# Designing a minibinder for an Enterococcus DUF3284 domain-containing protein

Target sequence: MRIDTLSFKFKTKVTAAEMYQVLLAEQQKFFQSKDPSVSQLEKGSEIQHDIFTKTEKLPIPAAMRITELVPDKCLQLETSYDKGTILQTYEFSQGKEKAEVRYSERNEFNQPRYQFSFLFISIFYKVIYNHGIKKRMQYIEQLCQENH

Starting binder, 94 residues: GKYKKVEDLIRLAMVIMANLSEATYDIVMDNPDLSEKEKEKLLELAKKILKKIAKKIAKILKEAAKEVENDEDDDEEYTPEKLMQPAFLQAMYN

Modelled complex:
């Protein structure tokens, strides 16, 4: 049972390679916004940033690191924060008529109480997840189309 | 828009469920009067109850979200911070 992993598939007429390149460029801009010394993302590239929330008084320290980078095929990142880690995976594949981007997230919690809690909050999280990732992919697709 | 209002309710439900389930876990697991077998039994009962509650509330909220999913709530709220962060952190904390 992998209740700690969620995935979403996005299909598009934009090529997988172009979706990958634009997504990677946006990810690089984010890294550079936190660490101007970052030039090109590579496996092991890492930033630290504070997550500001509406529900917590203090920002949550987090670190984000590129764990896998396969041109036109895969981008994987690991975020570490106070309750555990989250592994983000983007997988790109090219079909005859449409490309597909598969986005997945895996949560690993550092305490059993958080793992127990996730059994229940994940039911609600799934509702928000699909909509949010769809919007992310649509934004990237729009950027691809504007470049043409 | 209307979707954002439903999304805020879903986020509130997540926070409430997190607090309730964590407190339940702690109450059972930190109880010195319970044997390990009793803790396992009570935690399994709590899991069944919490799951039923979560599913009933989530079904209502899922239906509400679907009814407004195509509403004109497209806006300029996506920032680089929101766009590139894990969706879980956006849902729980942003």
């Amino acid at each position: 049972m992998r209740i700690d992993t969620l995935s979403f598939k996005f299909k598009t007429k934009v090529t997988a390679a172009e979706m990958y390149q634009v997504l990677l460029a946006e990810q690089q801009k984010f890294f550079q916004s936190k660490d101007p010394s970052v030039s090109q993302l590579e496996k092991g590239s890492e930033i630290q940033h504070d997550i500001f929330t509406k529900t917590e008084k203090l920002p949550i320290p987090a670190a984000m690191r590129i764990t896998e980078l396969v041109p036109d095929k895969c981008l994987q990142l690991e975020t570490s924060y106070d309750k555990g880690t989250i592994l983000q995976t983007y997988e790109f594949s090219q079909g005859k008529e449409k490309a597909e981007v598969r986005y997945s997230e895996r949560n690993e919690f550092n305490q059993p109480r958080y793992q127990f809690s996730f059994l229940f909050i994940s039911i609600f999280y799934k509702v928000i997840y699909n909509h949010g990732i769809k919007k992310r992919m649509q934004y990237i697709e729009q950027l691809c189309q504007e470049n043409h | 828009g209307k979707y954002k209002k439903v999304e805020d309710l879903i986020r509130l439900a997540m926070v409430i469920m997190a607090n309730l389930s964590e407190a339940t876990y702690d109450i059972v697991m930190d109880n010195p009067d319970l044997s390990e077998k009793e803790k396992e039994k009570l935690l399994e009962l709590a899991k069944k109850i919490l799951k039923k509650i979560a599913k009933k509330i989530a079904k209502i909220l899922k239906e509400a979200a679907k009814e407004v999913e195509n509403d004109e709530d497209d806006d300029e709220e996506y920032t680089p911070e929101k766009l590139m962060q894990p969706a879980f952190l956006q849902a729980m904390y942003n």

The site on this DUF3284 protein has two parts. Binder helices 1 and 2 lie against a hydrophobic helical surface formed by target Phe116, Phe120 and Phe124, with target Arg113 at one end. Binder helices 3 and 4 and their connecting loop reach target Phe30, Arg136 and Tyr139 and the neighboring strands.

All structures and binding changes here come from a computational model that evaluates predicted interfaces, not from measurement. Each trial mutates the parent, the best design so far, and its mutations are carried forward only if the calculation favors them.

## Trial 1

What does M14F+K62M do to the starting design?

Prediction: The pair is disfavored by the calculation. In binder helix 1, Met14 rests against target Phe124 and Tyr125, whereas phenylalanine trades Phe124 for target Ile121. A flexible chain may fit between these rings better. Binder position 62, in helix 2, touches target Val127 either way.

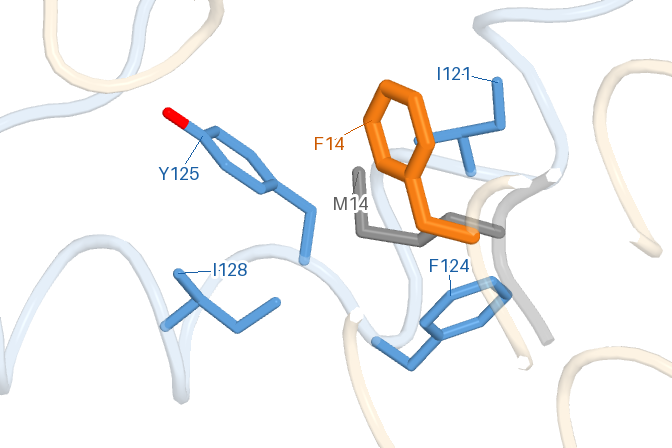
M14F, with the old side chain in gray, the new one in orange, and target Ile121, Phe124, Tyr125 and Ile128 in blue. Only one of the repeated predictions is pictured each time, with dashes for its possible hydrogen bonds; a bond that most other predictions lack is treated as absent in the text.

## Trial 2

How does M14S+L89P fare?

Prediction: The calculation disfavors it. Binder Ser14 only grazes the rings that methionine covered. In binder helix 4, Pro89 loses leucine's contacts with target Ile51, Tyr81 and Ile86. Both mutations remove hydrophobic packing, and proline may also distort the helix.

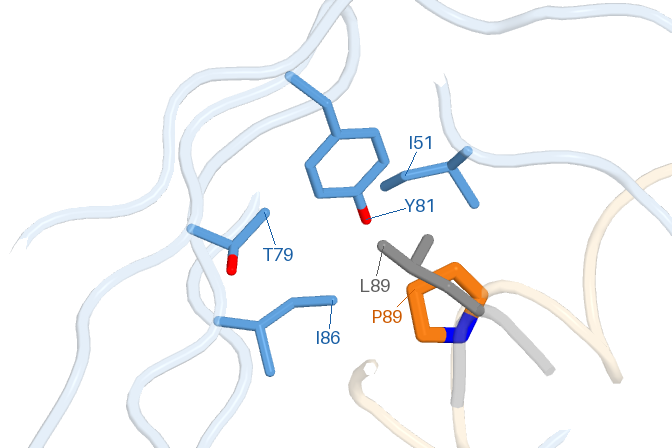
L89P beside target Ile51, Thr79, Tyr81 and Ile86.

## Trial 3

What follows from S21V+A87N?

Prediction: The calculation is essentially indifferent. In binder helix 1, Val21 keeps serine's packing but loses its hydrogen bond to target Ser117. In helix 4, binder Asn87 adds hydrogen bonds to target Tyr103 and Tyr125, and its packing moves from target Tyr125 and Tyr129 to Ile133. Gains and losses may cancel.

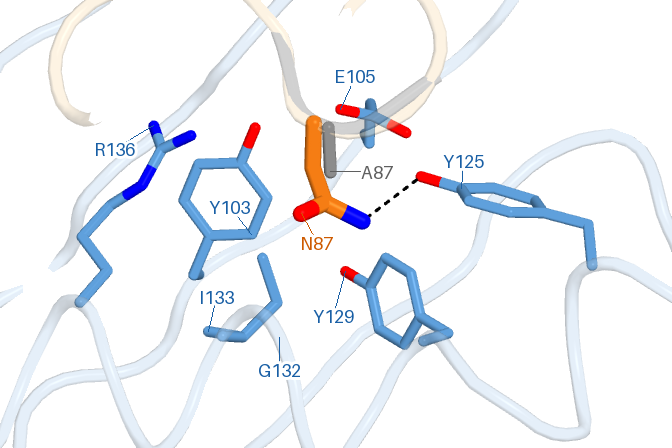
A87N among target Tyr103, Glu105, Tyr125, Tyr129 and Ile133.

## Trial 4

How does E22N+P86Y compare with the parent?

Prediction: It is disfavored, and the binder shifts on the target. Neutral Asn22 in binder helix 1 bonds to target Ser117 but gives up glutamate's salt bridge to target Arg113. In the binder loop, Tyr86 loses proline's fit against target Thr79, Ile86 and Gln88, perhaps because it suits that recess poorly.

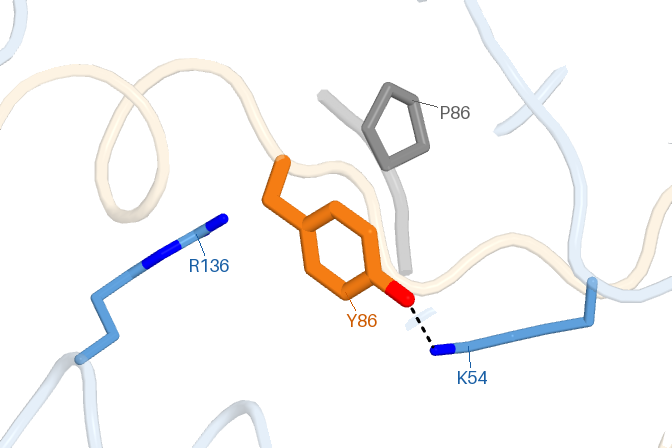
P86Y near target Lys54 and Arg136, with the old binder laid onto the new pose.

## Trial 5

What is the effect of A18M+L43K?

Prediction: The pair is neither favored nor disfavored. Binder position 18, in helix 1, only skims the target as alanine or methionine. In helix 2, binder Lys43 meets target Phe116 as leucine did, plausibly through the hydrocarbon part of its side chain.

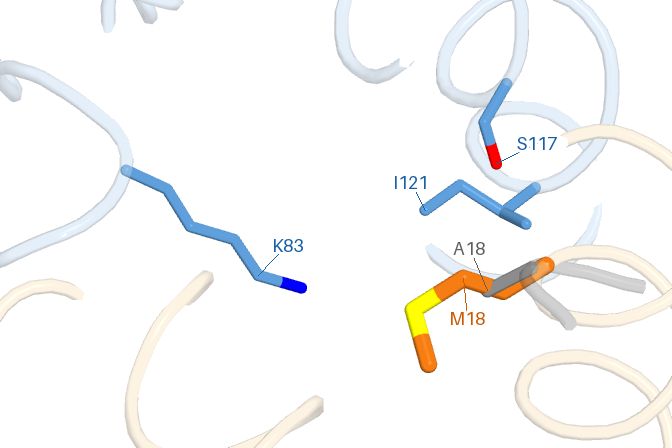
A18M near target Lys83, Ser117 and Ile121.

## Trial 6

What happens with K82R+N94G?

Prediction: The design stays about level with the parent. Binder position 82, in helix 3, keeps its positive charge and its glancing contact with target Arg136. The binder's last residue brushes target Phe52 and Lys54 before and after. Neither side chain appears to contribute much here.

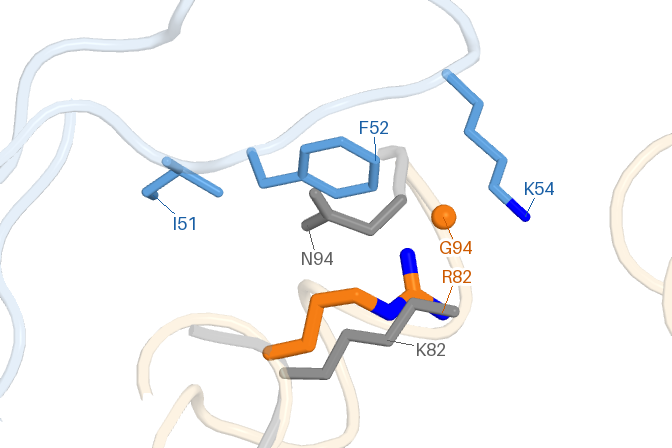
N94G and K82R, shown with target Ile51, Phe52 and Lys54.

## Trial 7

How does M17F+Q85N fare?

Prediction: It is favored by the calculation and becomes the parent. In binder helix 1, Phe17 keeps methionine's contacts with target Phe120 and Phe124, where an aromatic ring may fit more snugly. In the binder loop, Asn85 retains a backbone hydrogen bond to target Arg136 and adds a hydrogen bond to target His49. Binder Glu22 also gains a salt bridge to target Lys83. Either mutation, or both, could account for the gain.

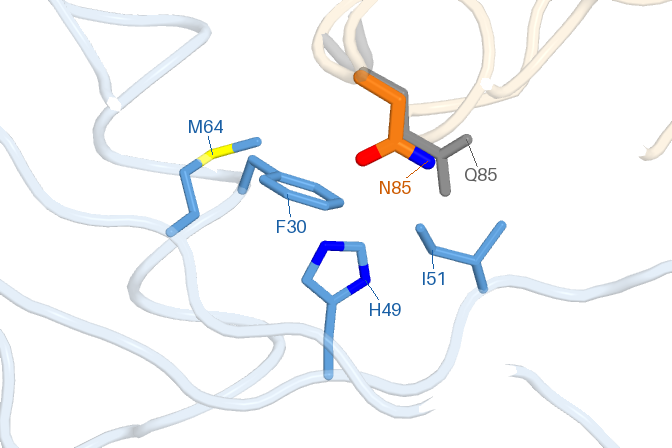
Q85N beside target Phe30, His49, Ile51 and Met64.

## Trial 8

What does I10D+E22D do to this parent?

Prediction: The calculation strongly disfavors these helix 1 mutations. Binder Asp10 loses isoleucine's contact with target Phe124 and puts a charge against target Val127 and Ile128, probably at a cost in lost hydration. Binder Asp22 is as negative as glutamate but shorter, and it bonds to target Ser117 instead of forming salt bridges with Lys83 and Arg113.

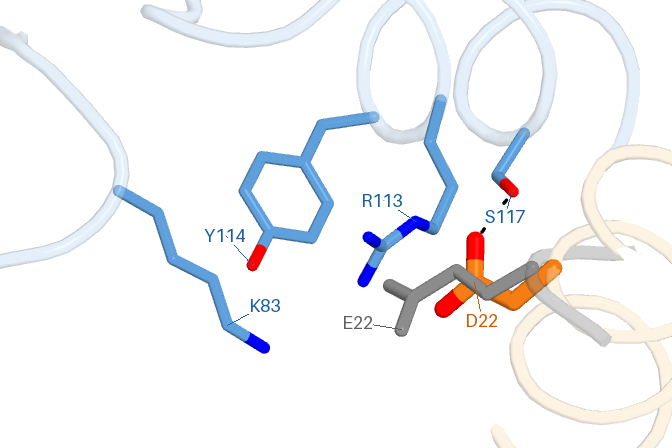
E22D with target Lys83, Arg113, Tyr114 and Ser117.

## Trial 9

What follows from Y3L+A54F?

Prediction: The pair is heavily disfavored. Leu3 in binder helix 1 still touches target His131. In helix 2, binder Ala54 sits against target Ile123 and Phe124, but phenylalanine meets target Phe120 instead, and binder Phe17 loses contact with that ring. Crowding is a likely explanation.

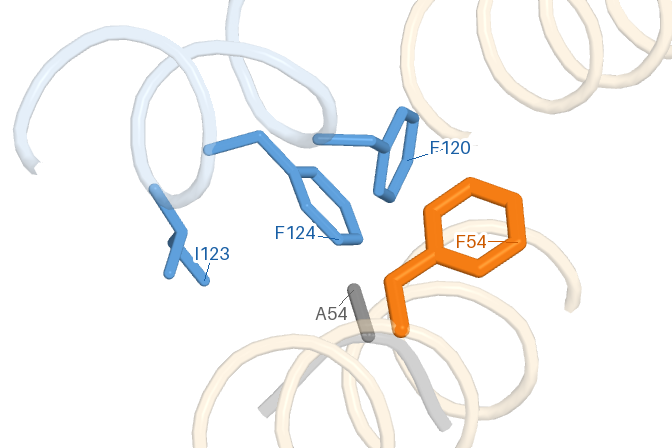
A54F beside target Phe120, Ile123 and Phe124.

## Trial 10

How does L50R+Y78Q compare with the parent?

Prediction: It is disfavored by a wide margin. Leu50 in binder helix 2 spans target Phe116 and Phe120, while arginine keeps only Phe120 and brings a charge to an oily surface. Binder loop position 78 goes from faint contact with target Lys135 and Arg136 to no lasting contact. The arginine seems the likelier cause, though it is not tested alone.

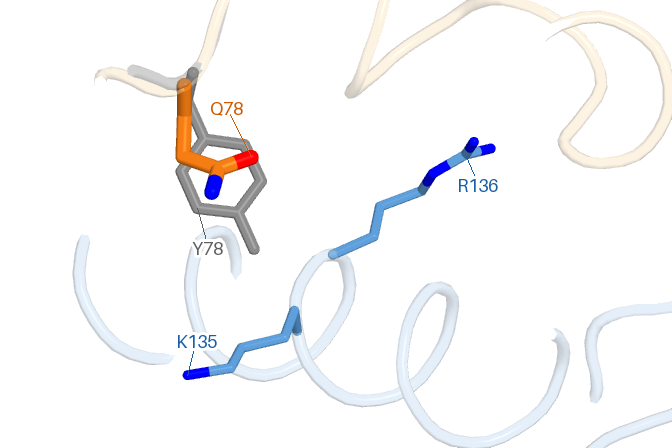
Y78Q near target Lys135 and Arg136.

## Trial 11

What is the effect of Y3W+F88Y?

Prediction: The calculation disfavors it, and the binder moves. Binder Trp3 keeps target His131 and adds Ile128. In helix 4, binder Phe88 nestles among target Ile86, Asn107, Phe118, Ile121 and Tyr125, with backbone hydrogen bonds to target Glu105 and Tyr125. Tyrosine loses all of this, suggesting that the pocket cannot accommodate an added hydroxyl.

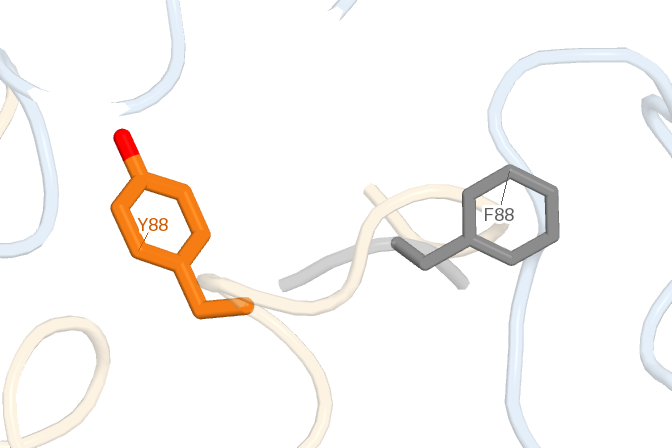
F88Y, with the old binder laid onto the new pose and no target residue close enough to draw.

## Trial 12

What happens with Y25E+A54L?

Prediction: This pair is strongly disfavored by the calculation. In the parent, binder Tyr25 in helix 1 lies against target Pro112, Arg113 and Phe116, and binder Ala54 against target Ile123 and Phe124. The model cannot place the mutant reliably, so its contacts are unknown. Losing a ring at one position and adding bulk at the other are both plausible causes.

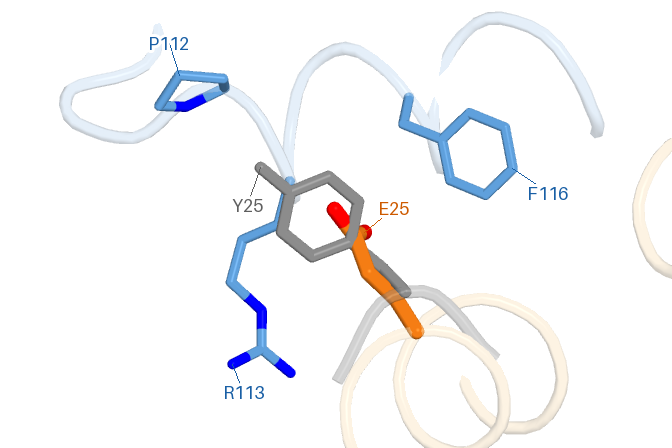
Y25E shown with target Pro112, Arg113 and Phe116.

## Trial 13

How does M14T+L83Y fare?

Prediction: The mutations are disfavored. Binder Thr14 keeps target Ile121 but no longer reaches Phe124 or Tyr125. In binder helix 3, Tyr83 retains packing with target Arg136 and Tyr139, yet loses leucine's contacts with target Glu26 and Ile140 and its backbone hydrogen bond to Arg136. Both replacements appear to fit less completely.

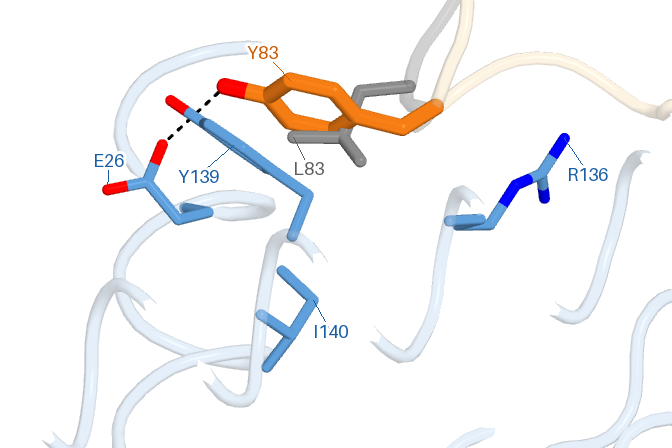
L83Y among target Glu26, Arg136, Tyr139 and Ile140.

## Trial 14

What follows from S21G+Y78I?

Prediction: The calculation favors the pair, and both mutations join the parent. Binder Gly21 gives up serine's packing and its hydrogen bond to target Ser117, but binder Ala18 and Glu22 gain backbone hydrogen bonds to that serine, and binder Thr24 meets target Phe116. Removing a side chain may let the helix settle closer. Binder Ile78 rests on target Tyr139, whereas tyrosine only grazed the target. The two contributions cannot be separated.

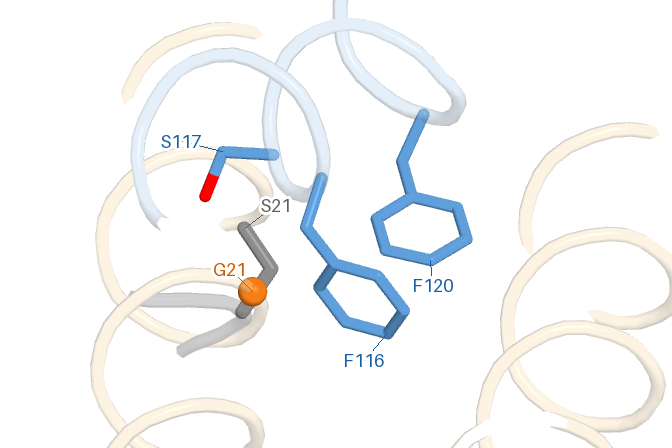
S21G beside target Phe116, Ser117 and Phe120.

## Trial 15

What does N85M+Y93H do to this parent?

Prediction: It is disfavored by the calculation. Binder Met85 keeps the backbone bond to target Arg136 and adds packing with target Phe30, His49, Ile51 and Met64. In helix 4, however, binder His93 loses tyrosine's contact with target Glu56 and the backbone hydrogen bonds to target Thr53 and Lys54. Binder Glu81 also loses its salt bridge to target Lys34. These losses may outweigh the added packing.

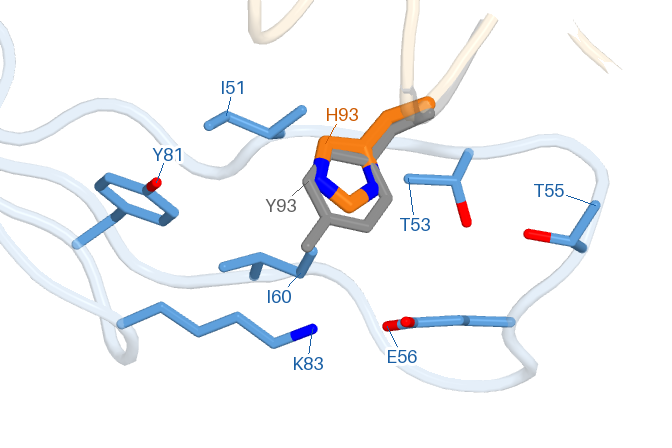
Y93H with target Thr53, Glu56, Ile60 and Lys83.

## Trial 16

How does L83K+P86E compare with the parent?

Prediction: The calculation disfavors it sharply. Binder Lys83 loses leucine's packing with target Glu26, Arg136, Tyr139 and Ile140, and binder Glu86 loses proline's with target Thr79, Ile86 and Gln88. Each makes only a backbone hydrogen bond to target Arg136. Long, charged chains seem poor substitutes for these compact nonpolar ones.

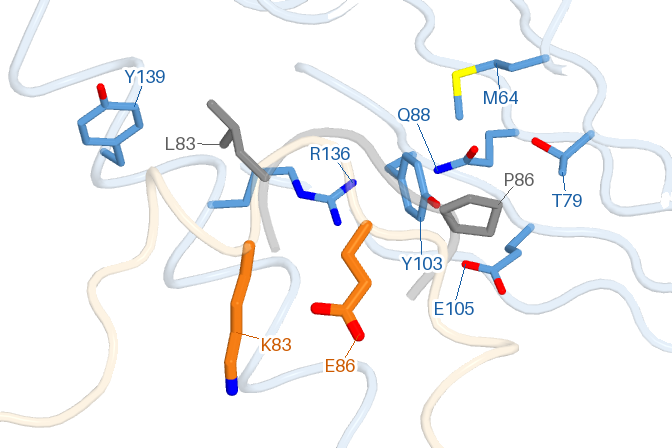
L83K and P86E with target Thr79, Gln88, Glu105, Arg136 and Tyr139.

## Trial 17

What is the effect of Y25F+E69A?

Prediction: The calculation shows no real preference. Binder Phe25 preserves tyrosine's contacts with target Pro112, Arg113 and Phe116, so the hydroxyl looks dispensable. Binder position 69, in helix 2, scarcely reaches target His131 with either side chain.

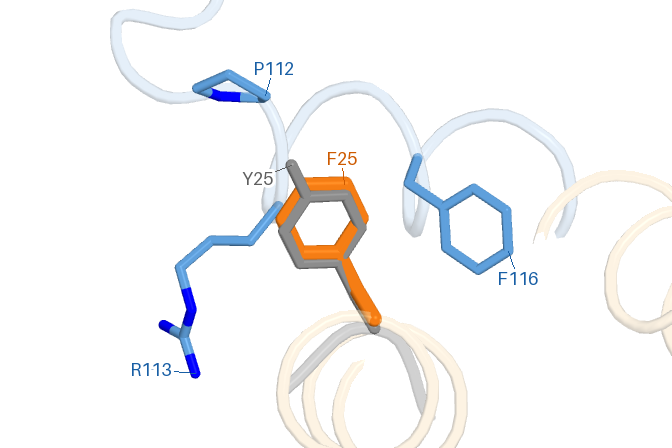
Y25F beside target Pro112, Arg113 and Phe116.

## Trial 18

What happens with P86Q+N94H?

Prediction: The pair is disfavored. Binder Gln86 makes a backbone bond to target Arg136 but loses proline's packing against the target strands, as tyrosine and glutamate did. Proline's compact, rigid ring may suit this loop especially well. Binder His94 also loses the hydrogen bonds that asparagine makes to target Phe52 and Lys54 in this parent.

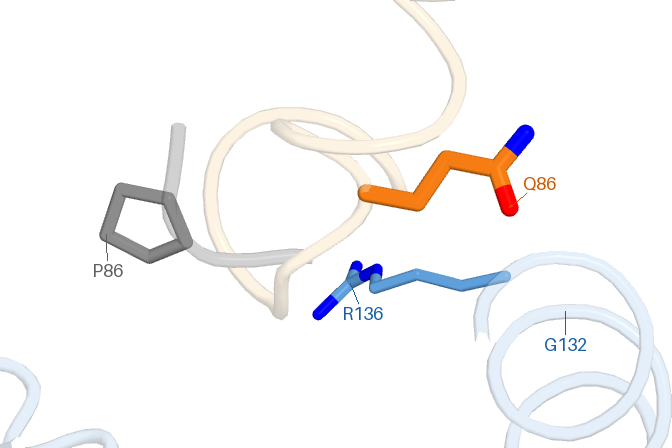
P86Q near target Gly132 and Arg136, with the old binder laid onto the new pose.

## The resulting design

The best design is the one from trial 14, carrying M17F+S21G+Y78I+Q85N. The calculation strongly favors it over the start and predicts its interface with confidence.

Final sequence: GKYKKVEDLIRLAMVIFANLGEATYDIVMDNPDLSEKEKEKLLELAKKILKKIAKKIAKILKEAAKEVENDEDDDEEITPEKLMNPAFLQAMYN

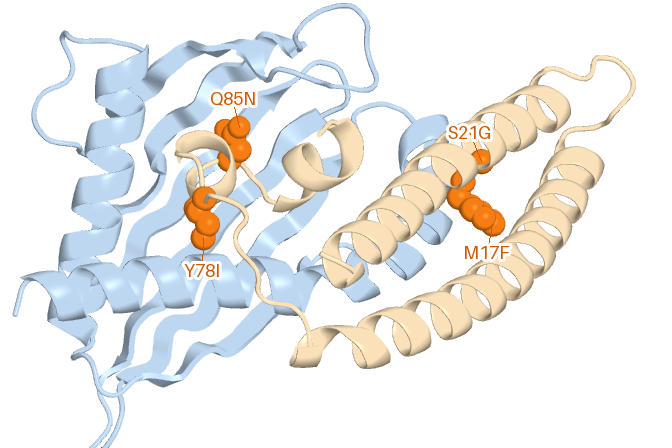
The whole final complex, with the target in pale blue, the binder in pale orange and side chains that differ from the start as orange spheres.

## What this target wants from a binder

Because the mutations come in pairs, preferences at single positions are inferences. Along target Phe116, Phe120 and Phe124, the predictions favor a closely fitted hydrophobic binder face: Ile10, flexible Met14, aromatic Phe17, Leu50, and tyrosine or phenylalanine at position 25. Small residues suit binder positions 21 and 54, although valine is tolerated at 21. Binder Glu22 supplies both the charge and the reach for target Lys83 and Arg113.

In the other half of the site, the predictions favor binder Ile78 and Leu83 against target Tyr139, binder Pro86 and Leu89 against the strands, and binder Phe88 in its largely nonpolar pocket. Binder Asn85 and Tyr93 add backbone hydrogen bonds. Binder positions 18, 43, 69 and 82 tolerate the substitutions tried.

The predictions argue against charge at binder positions 10, 50, 83 and 86, bulk at 54, shorter side chains at 14 and 22, a hydroxyl on the ring at 88, and giving up proline at 86.